Side-chain swaps in a nanobody against a Streptomyces STAS domain protein

The starting design is a 116-residue nanobody, modelled with its CDRs and part of its framework against helices and loops of a STAS domain-containing protein from Streptomyces.

Target: MWLPSQLFEGVIPFTISTQYLDDTVLLMACGEIDRACEPVCDDVLASLPATLSSVVLDMQKVPFMDVTGLHFLCALHRHTTRHRIQLHTRGWRAQPRYVLDSALHLDLQGADLNIAVRAALDLL

Starting design: QVQLQESGGGLVQAGGSLRLSCVASGRGYRLKDVVWFRQAPGKERKFVAAIDDGGTTYAESVKGRFTISRDNAKNTVHLQMNSLKPEDTAVYYCHSFDRRTREQYWGKGTQVTVSS

This is the structural model for those sequences.
Amino acid sequence: MWLPSQLFEGVIPFTISTQYLDDTVLLMACGEIDRACEPVCDDVLASLPATLSSVVLDMQKVPFMDVTGLHFLCALHRHTTRHRIQLHTRGWRAQPRYVLDSALHLDLQGADLNIAVRAALDLL
Amino acid sequence: QVQLQESGGGLVQAGGSLRLSCVASGRGYRLKDVVWFRQAPGKERKFVAAIDDGGTTYAESVKGRFTISRDNAKNTVHLQMNSLKPEDTAVYYCHSFDRRTREQYWGKGTQVTVSS
């Protein structure tokens, strides 16, 4: 009997793993982000305790993202800001970094998205 | 000032191959994070391929046909394009982001034309 991952050799499903270190959570994203990833992103957001001191989003294993990645970043920033949790991001690969920068250049709309992208790039 | 320069474009028959190169002019800038884009007339720039210290990534439309690579000794990034199709016709641009300074660098582009 094949597992789904074996049927798609060379294609890794998108995942976000969580690891708690004291009152910090490390979110390790892995795989390509597109619209199919929304349920995974939503589940992670729903699982974040409001009592955390910080969240670290690690993107080093995310080689590609579309606008869904921007939406996840925005939602994560909104959640952490609402609960006074510090958000840190790291490991932005070349293509996802271009998506972030494009959002700034196009003045993509919704003040929340612009603020979230600037925060992720340490521009605030 | 850092400037990127693409080369290797031209006219080729469908099924043919081309190898694009991206080099940086300007002392001291090392090509690490490089993204190739392409733009057909009147269309938005579209992602083609990327290379960074985590590896390589390709748009679905080019997987298996295009290969991005970096020659660190020559400070050059290549895009090998095989099994070319008419829909690959575009101006190809290389892009690099300097993580220290947050500067973006673009090349002027190189035309690729694939005839049927």
């Amino acid at each position: 009997m094949w597992l789904p991952s074996q049927l798609f050799e060379g294609v890794i499903p998108f995942t976000i793993s969580t690891q708690y270190l004291d009152d910090t959570v490390l979110l390790m994203a892995c795989g390509e982000i597109d619209r199919a990833c929304e349920p995974v992103c939503d589940d992670v957001l729903a699982s974040l305790p409001a009592t955390l001191s910080s969240v670290v989003l690690d993107m080093q294993k995310v080689p590609f993202m579309d606008v869904t990645g921007l939406h996840f970043l925005c939602a994560l920033h909104r959640h952490t800001t609402r609960h006074r949790i510090q958000l840190h991001t790291r490991g932005w690969r070349a293509q996802p970094r271009y998506v972030l920068d494009s959002a700034l250049h196009l003045d993509l709309q919704g003040a929340d998205l612009n603020i979230a992208v600037r925060a992720a790039l340490d521009l605030l | 000032q850092v400037q990127l320069q693409e080369s290797g474009g031209g006219l080729v028959q469908a099924g043919g191959s081309l190898r694009l190169s991206c080099v940086a002019s300007g002392r001291g800038y090392r090509l690490k994070d490089v993204v190739w884009f392409r733009q057909a007339p009147g269309k938005e720039r579209k992602f083609v391929a990327a290379i960074d210290d985590g590896g390589t990534t390709y748009a679905e439309s080019v997987k298996g046909r295009f290969t991005i690579s970096r020659d660190n000794a020559k400070n050059t990034v290549h895009l090998q394009m095989n099994s070319l199709k008419p829909e690959d016709t575009a101006v190809y641009y290389c892009h690099s982001f300097d993580r220290r300074t947050r500067e973006q660098y673009w090349g002027k582009g190189t035309q690729v034309t694939v005839s049927s």

Numbering runs sequentially along each chain, without an antibody scheme. In CDR2, binder D52 forms a salt bridge with target R93, and binder T57 rests on target P63. Framework residues F37 and W106 meet target Y98, while binder F47 covers target F64 and Q95. CDR3 lies over target R97 and D101. Nothing here is measured: the structures are predicted, and each swap's effect is inferred from the computed interface.

1. The first round swaps V to L at position 35 and D to S at position 52. This variant is predicted to be a far weaker binder than the starting design, which remains the running best. Both original residues touch target A94, and D52 also hydrogen-bonds to its backbone and pairs with target R93. The variant cannot be placed reliably; the lost charge or the extra bulk could be responsible.

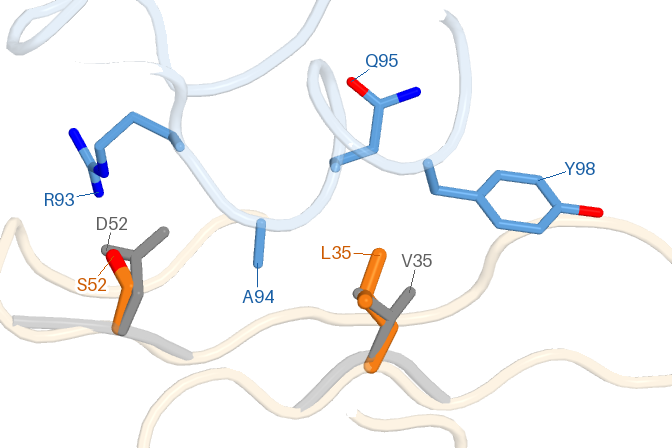
V to L at 35 and D to S at 52, laid onto the earlier pose, with old side chains gray, new ones orange and target R93, A94, Q95 and Y98 blue. These views use one predicted model apiece and draw its polar contacts as dashes; the discussion ignores those that don't recur across predictions.

2. With A to F at position 50, the binder is a much weaker predicted hit than the running best. This CDR2 alanine only grazes target A94 and Q95. No dependable pose emerges for the variant, but a phenyl ring may simply lack room there.

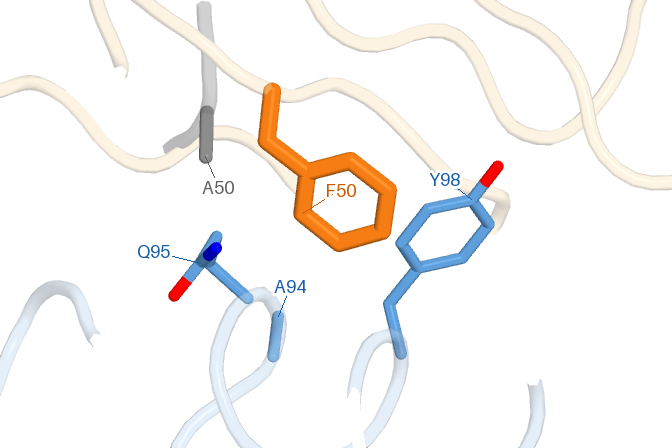
A to F at 50, with target A94, Q95 and Y98.

3. Prediction places F to E at position 97, together with R to I at position 102, below the running best. In CDR3, F97 lies against target R97, while R102 reaches target L123 and the backbone of L121. An acid near the target's arginine sounds attractive, but the new pose is uncertain and neither swap can be blamed alone.

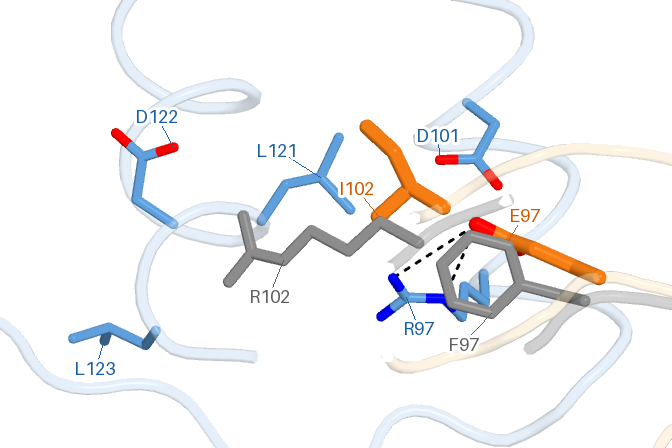
F to E at 97 and R to I at 102, with target R97, D101, L121 and L123.

4. The variant with F to V at position 97 is expected to bind about as well as the running best and is not kept. Valine leaves target R97 and just brushes D101. Binder R102 gains packing against target L121, while binder R99 loses its hydrogen bond to the target W92 backbone, so gains and losses may cancel.

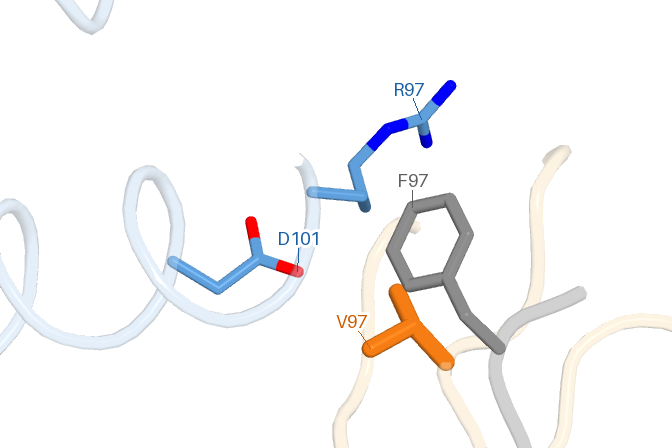
F to V at 97, with target R97 and D101.

5. Swapping R to N at position 102 gives a comparable predicted hit, and the running best stands. Asparagine gives up the bond to target L121 and scarcely reaches L123, but it also removes a positive charge beside target R97, which perhaps compensates.

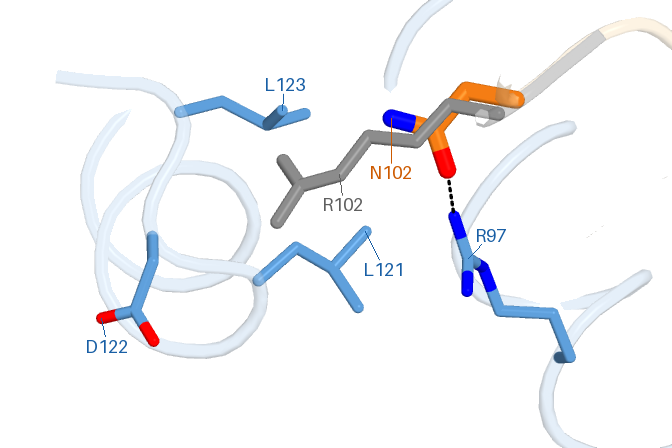
R to N at 102, with target R97, L121, D122 and L123.

6. Modelling puts G to V at position 54 level with the running best, so glycine stays. This CDR2 position trades a backbone hydrogen bond to target R93 for packing against the same residue, apparently an even exchange.

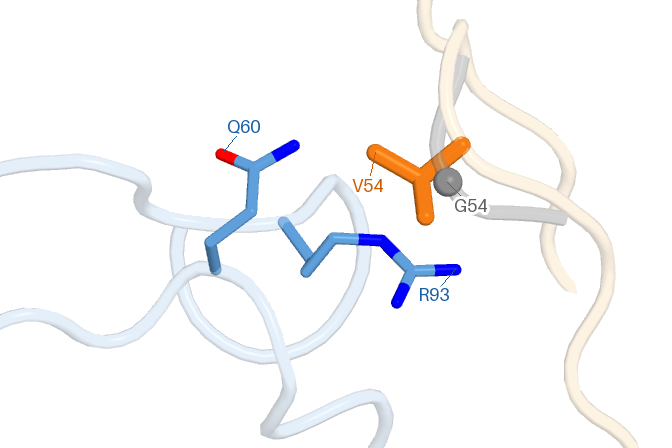
G to V at 54, with target Q60 and R93.

7. T to R at position 57 makes a far weaker predicted binder than the running best. Threonine sits against target P63 and hydrogen-bonds to its backbone. A long, charged arginine may not fit so close, although the model offers no trustworthy arrangement to check.

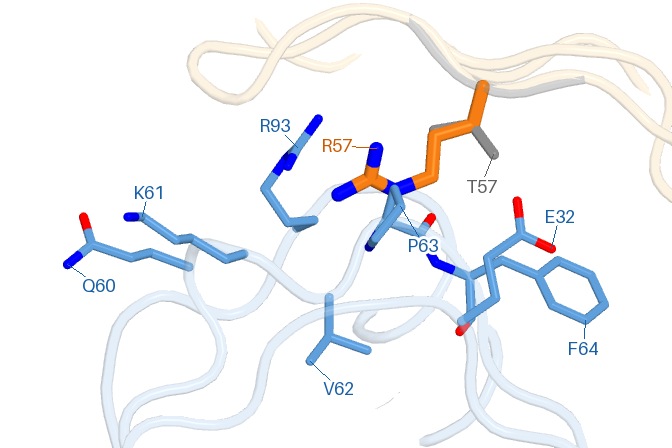
T to R at 57, laid onto the earlier pose, with target E32, Q60, P63, F64 and R93.

8. The binder with A to P at position 50 is computed to be a much weaker hit than the running best. Its placement is unresolved. Proline removes a backbone NH and restricts the chain, which could distort CDR2 beside target A94 and Q95.

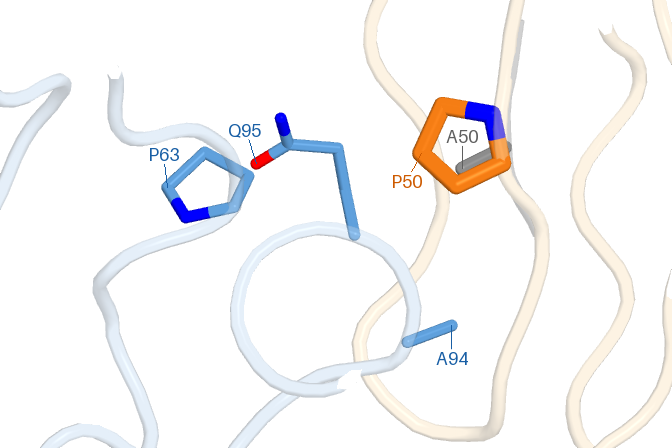
A to P at 50, with target P63, A94 and Q95.

9. Prediction places F to L at position 97, with Q to R at position 104, above the running best, and both swaps are carried forward. Binder L97 contacts target R97 and D101. Where glutamine merely rested against target D101, binder R104 adds a salt bridge, plus packing and a hydrogen bond with target H105. Binder R99 settles against target R97 and releases the W92 backbone. The new polar contacts plausibly help, but the two swaps are not separated.

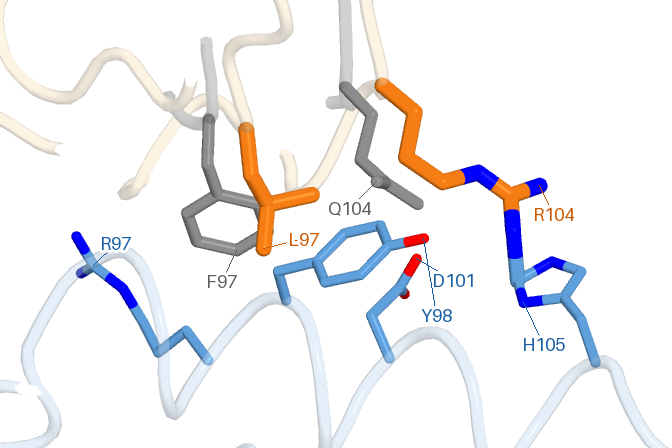
F to L at 97 and Q to R at 104, with target R97, Y98, D101 and H105.

10. The variant with A to T at position 50 and G to Y at position 55 is predicted to bind far more weakly than the running best. The original residues lightly touch target Q95 and R93, respectively, and the variant has no convincing pose. The result fits a preference for alanine at 50, though replacing the flexible glycine could also be costly.

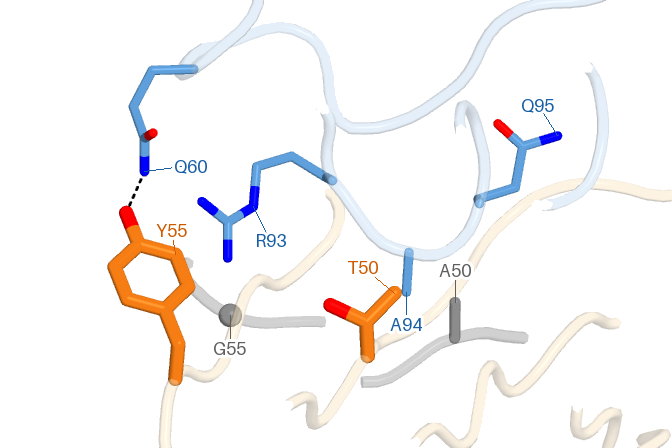
A to T at 50 and G to Y at 55, with target Q60, R93, A94 and Q95.

11. With G to L at position 54 and T to H at position 57, the binder is a stronger predicted hit and becomes the running best. Leucine replaces glycine's backbone bond to target R93 with packing against Q60 and R93. Histidine keeps the contact with target P63 and hydrogen-bonds to target E32, which loses its salt bridge to binder K63. Binder R99 regains the target W92 backbone. Broader coverage by CDR2 may explain the gain.

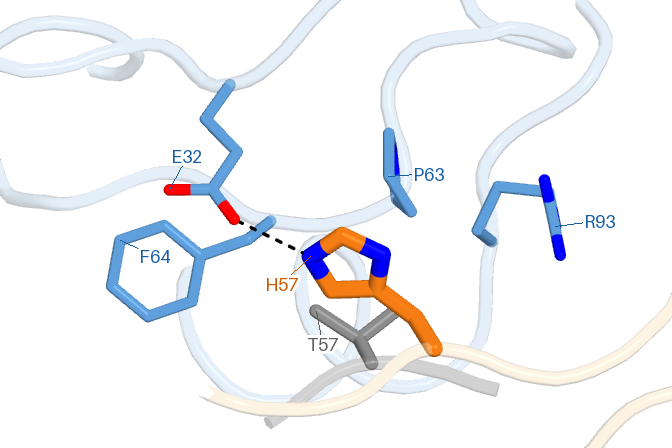
T to H at 57, with target E32, P63, F64 and R93.

12. Modelling ranks D to N at position 33 above the running best, and the swap is kept. This CDR1 residue now only skims target A94, binder R102 comes off target L121, and binder R104 loses its salt bridge to target D101. These contacts do not explain the improvement.

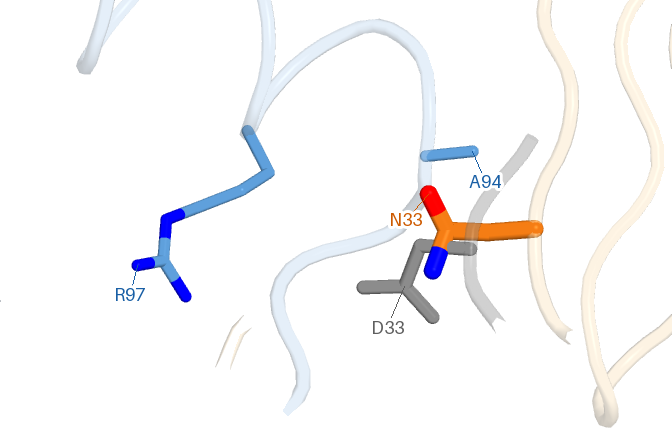
D to N at 33, with target A94 and R97.

13. R to M at position 102, with R to S at position 104, makes a far weaker predicted binder than the running best. Methionine lies against target L121, where arginine met L123. Serine hydrogen-bonds to target D101 but no longer reaches H105. Since position 102 tolerates a swap in round 5, losing target H105 is the likelier cause, though it is not isolated.

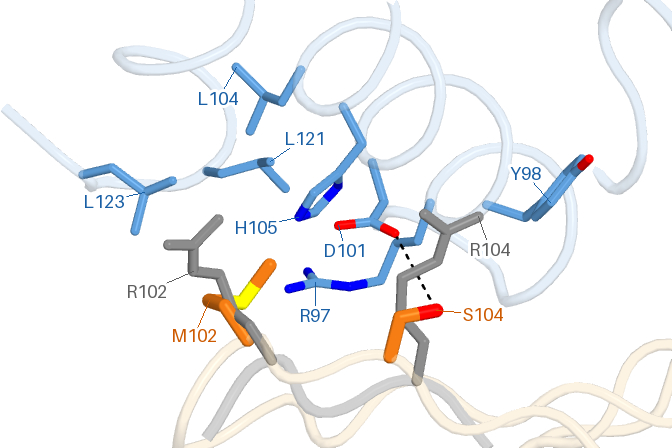
R to M at 102 and R to S at 104, with target D101, H105, L121 and L123.

14. The binder with H to N at position 57 is a weaker computed hit than the running best. Asparagine still touches target P63 but loses both the hydrogen bond and the packing with target E32. This single swap suggests that histidine's reach to that acid matters.

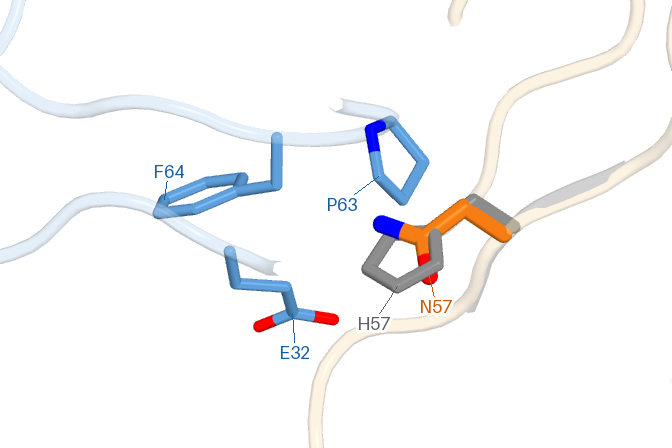
H to N at 57, with target E32, P63 and F64.

15. Prediction puts N to T at position 33, with L to F at position 54, far below the running best. The variant's position on the target is uncertain. A branched threonine may sit badly near target A94, or a rigid ring may suit target Q60 and R93 less well than leucine.

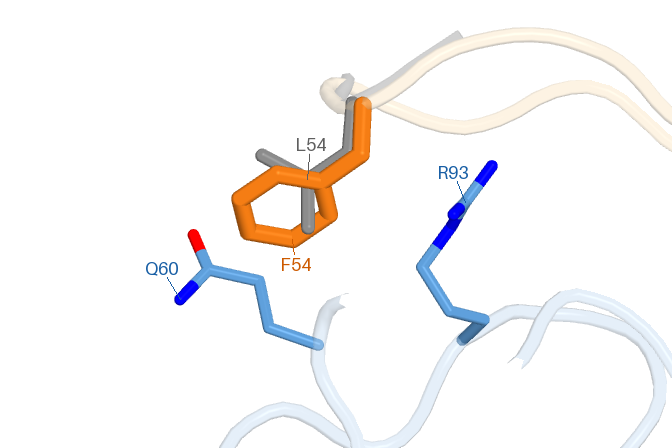
L to F at 54, with target Q60 and R93.

16. The variant with R to W at position 102 and R to Q at position 104 is expected to bind much more weakly than the running best. The arginines contact target L123 and H105, respectively, and their replacements cannot be located with confidence. As in round 13, losing binder R104 may matter, but so may tryptophan's bulk.

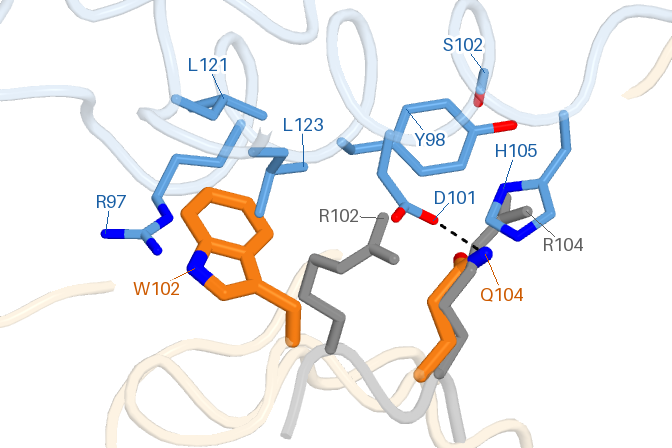
R to W at 102 and R to Q at 104, with target R97, D101, H105 and L123.

The best design overall comes from round 12. It carries N33, L54, H57, L97 and R104, has a confidently modelled interface, and is predicted to bind far better than the start.

Final design: QVQLQESGGGLVQAGGSLRLSCVASGRGYRLKNVVWFRQAPGKERKFVAAIDDLGTHYAESVKGRFTISRDNAKNTVHLQMNSLKPEDTAVYYCHSLDRRTRERYWGKGTQVTVSS

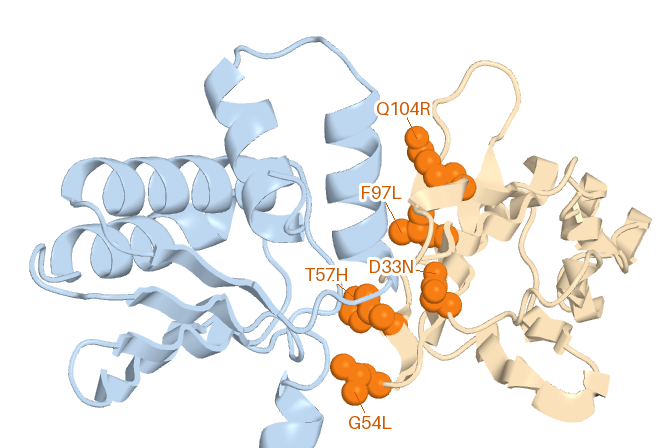
The final complex, with the target pale blue, the binder pale orange and side chains that differ from the start as orange spheres.

For this target, the predictions favor a CDR2 with an acid at 52 for target R93, leucine at 54 against target Q60 and R93, and histidine at 57 spanning target E32 and P63. Near target A94, they favor neutral asparagine over aspartate at binder position 33, with V35 retained. In CDR3, they favor leucine at 97 against target R97 and D101, paired with a long hydrogen-bond donor, arginine, at 104 for target H105. Binder F37, H95 and W106 surround target Y98, and binder F47 covers target F64 and Q95, though no round tests these rings.

The clearest things to avoid in the binder are phenylalanine or proline at 50 and arginine or asparagine at 57. Replacing D52 or R104 also looks risky, although that evidence comes only from paired swaps.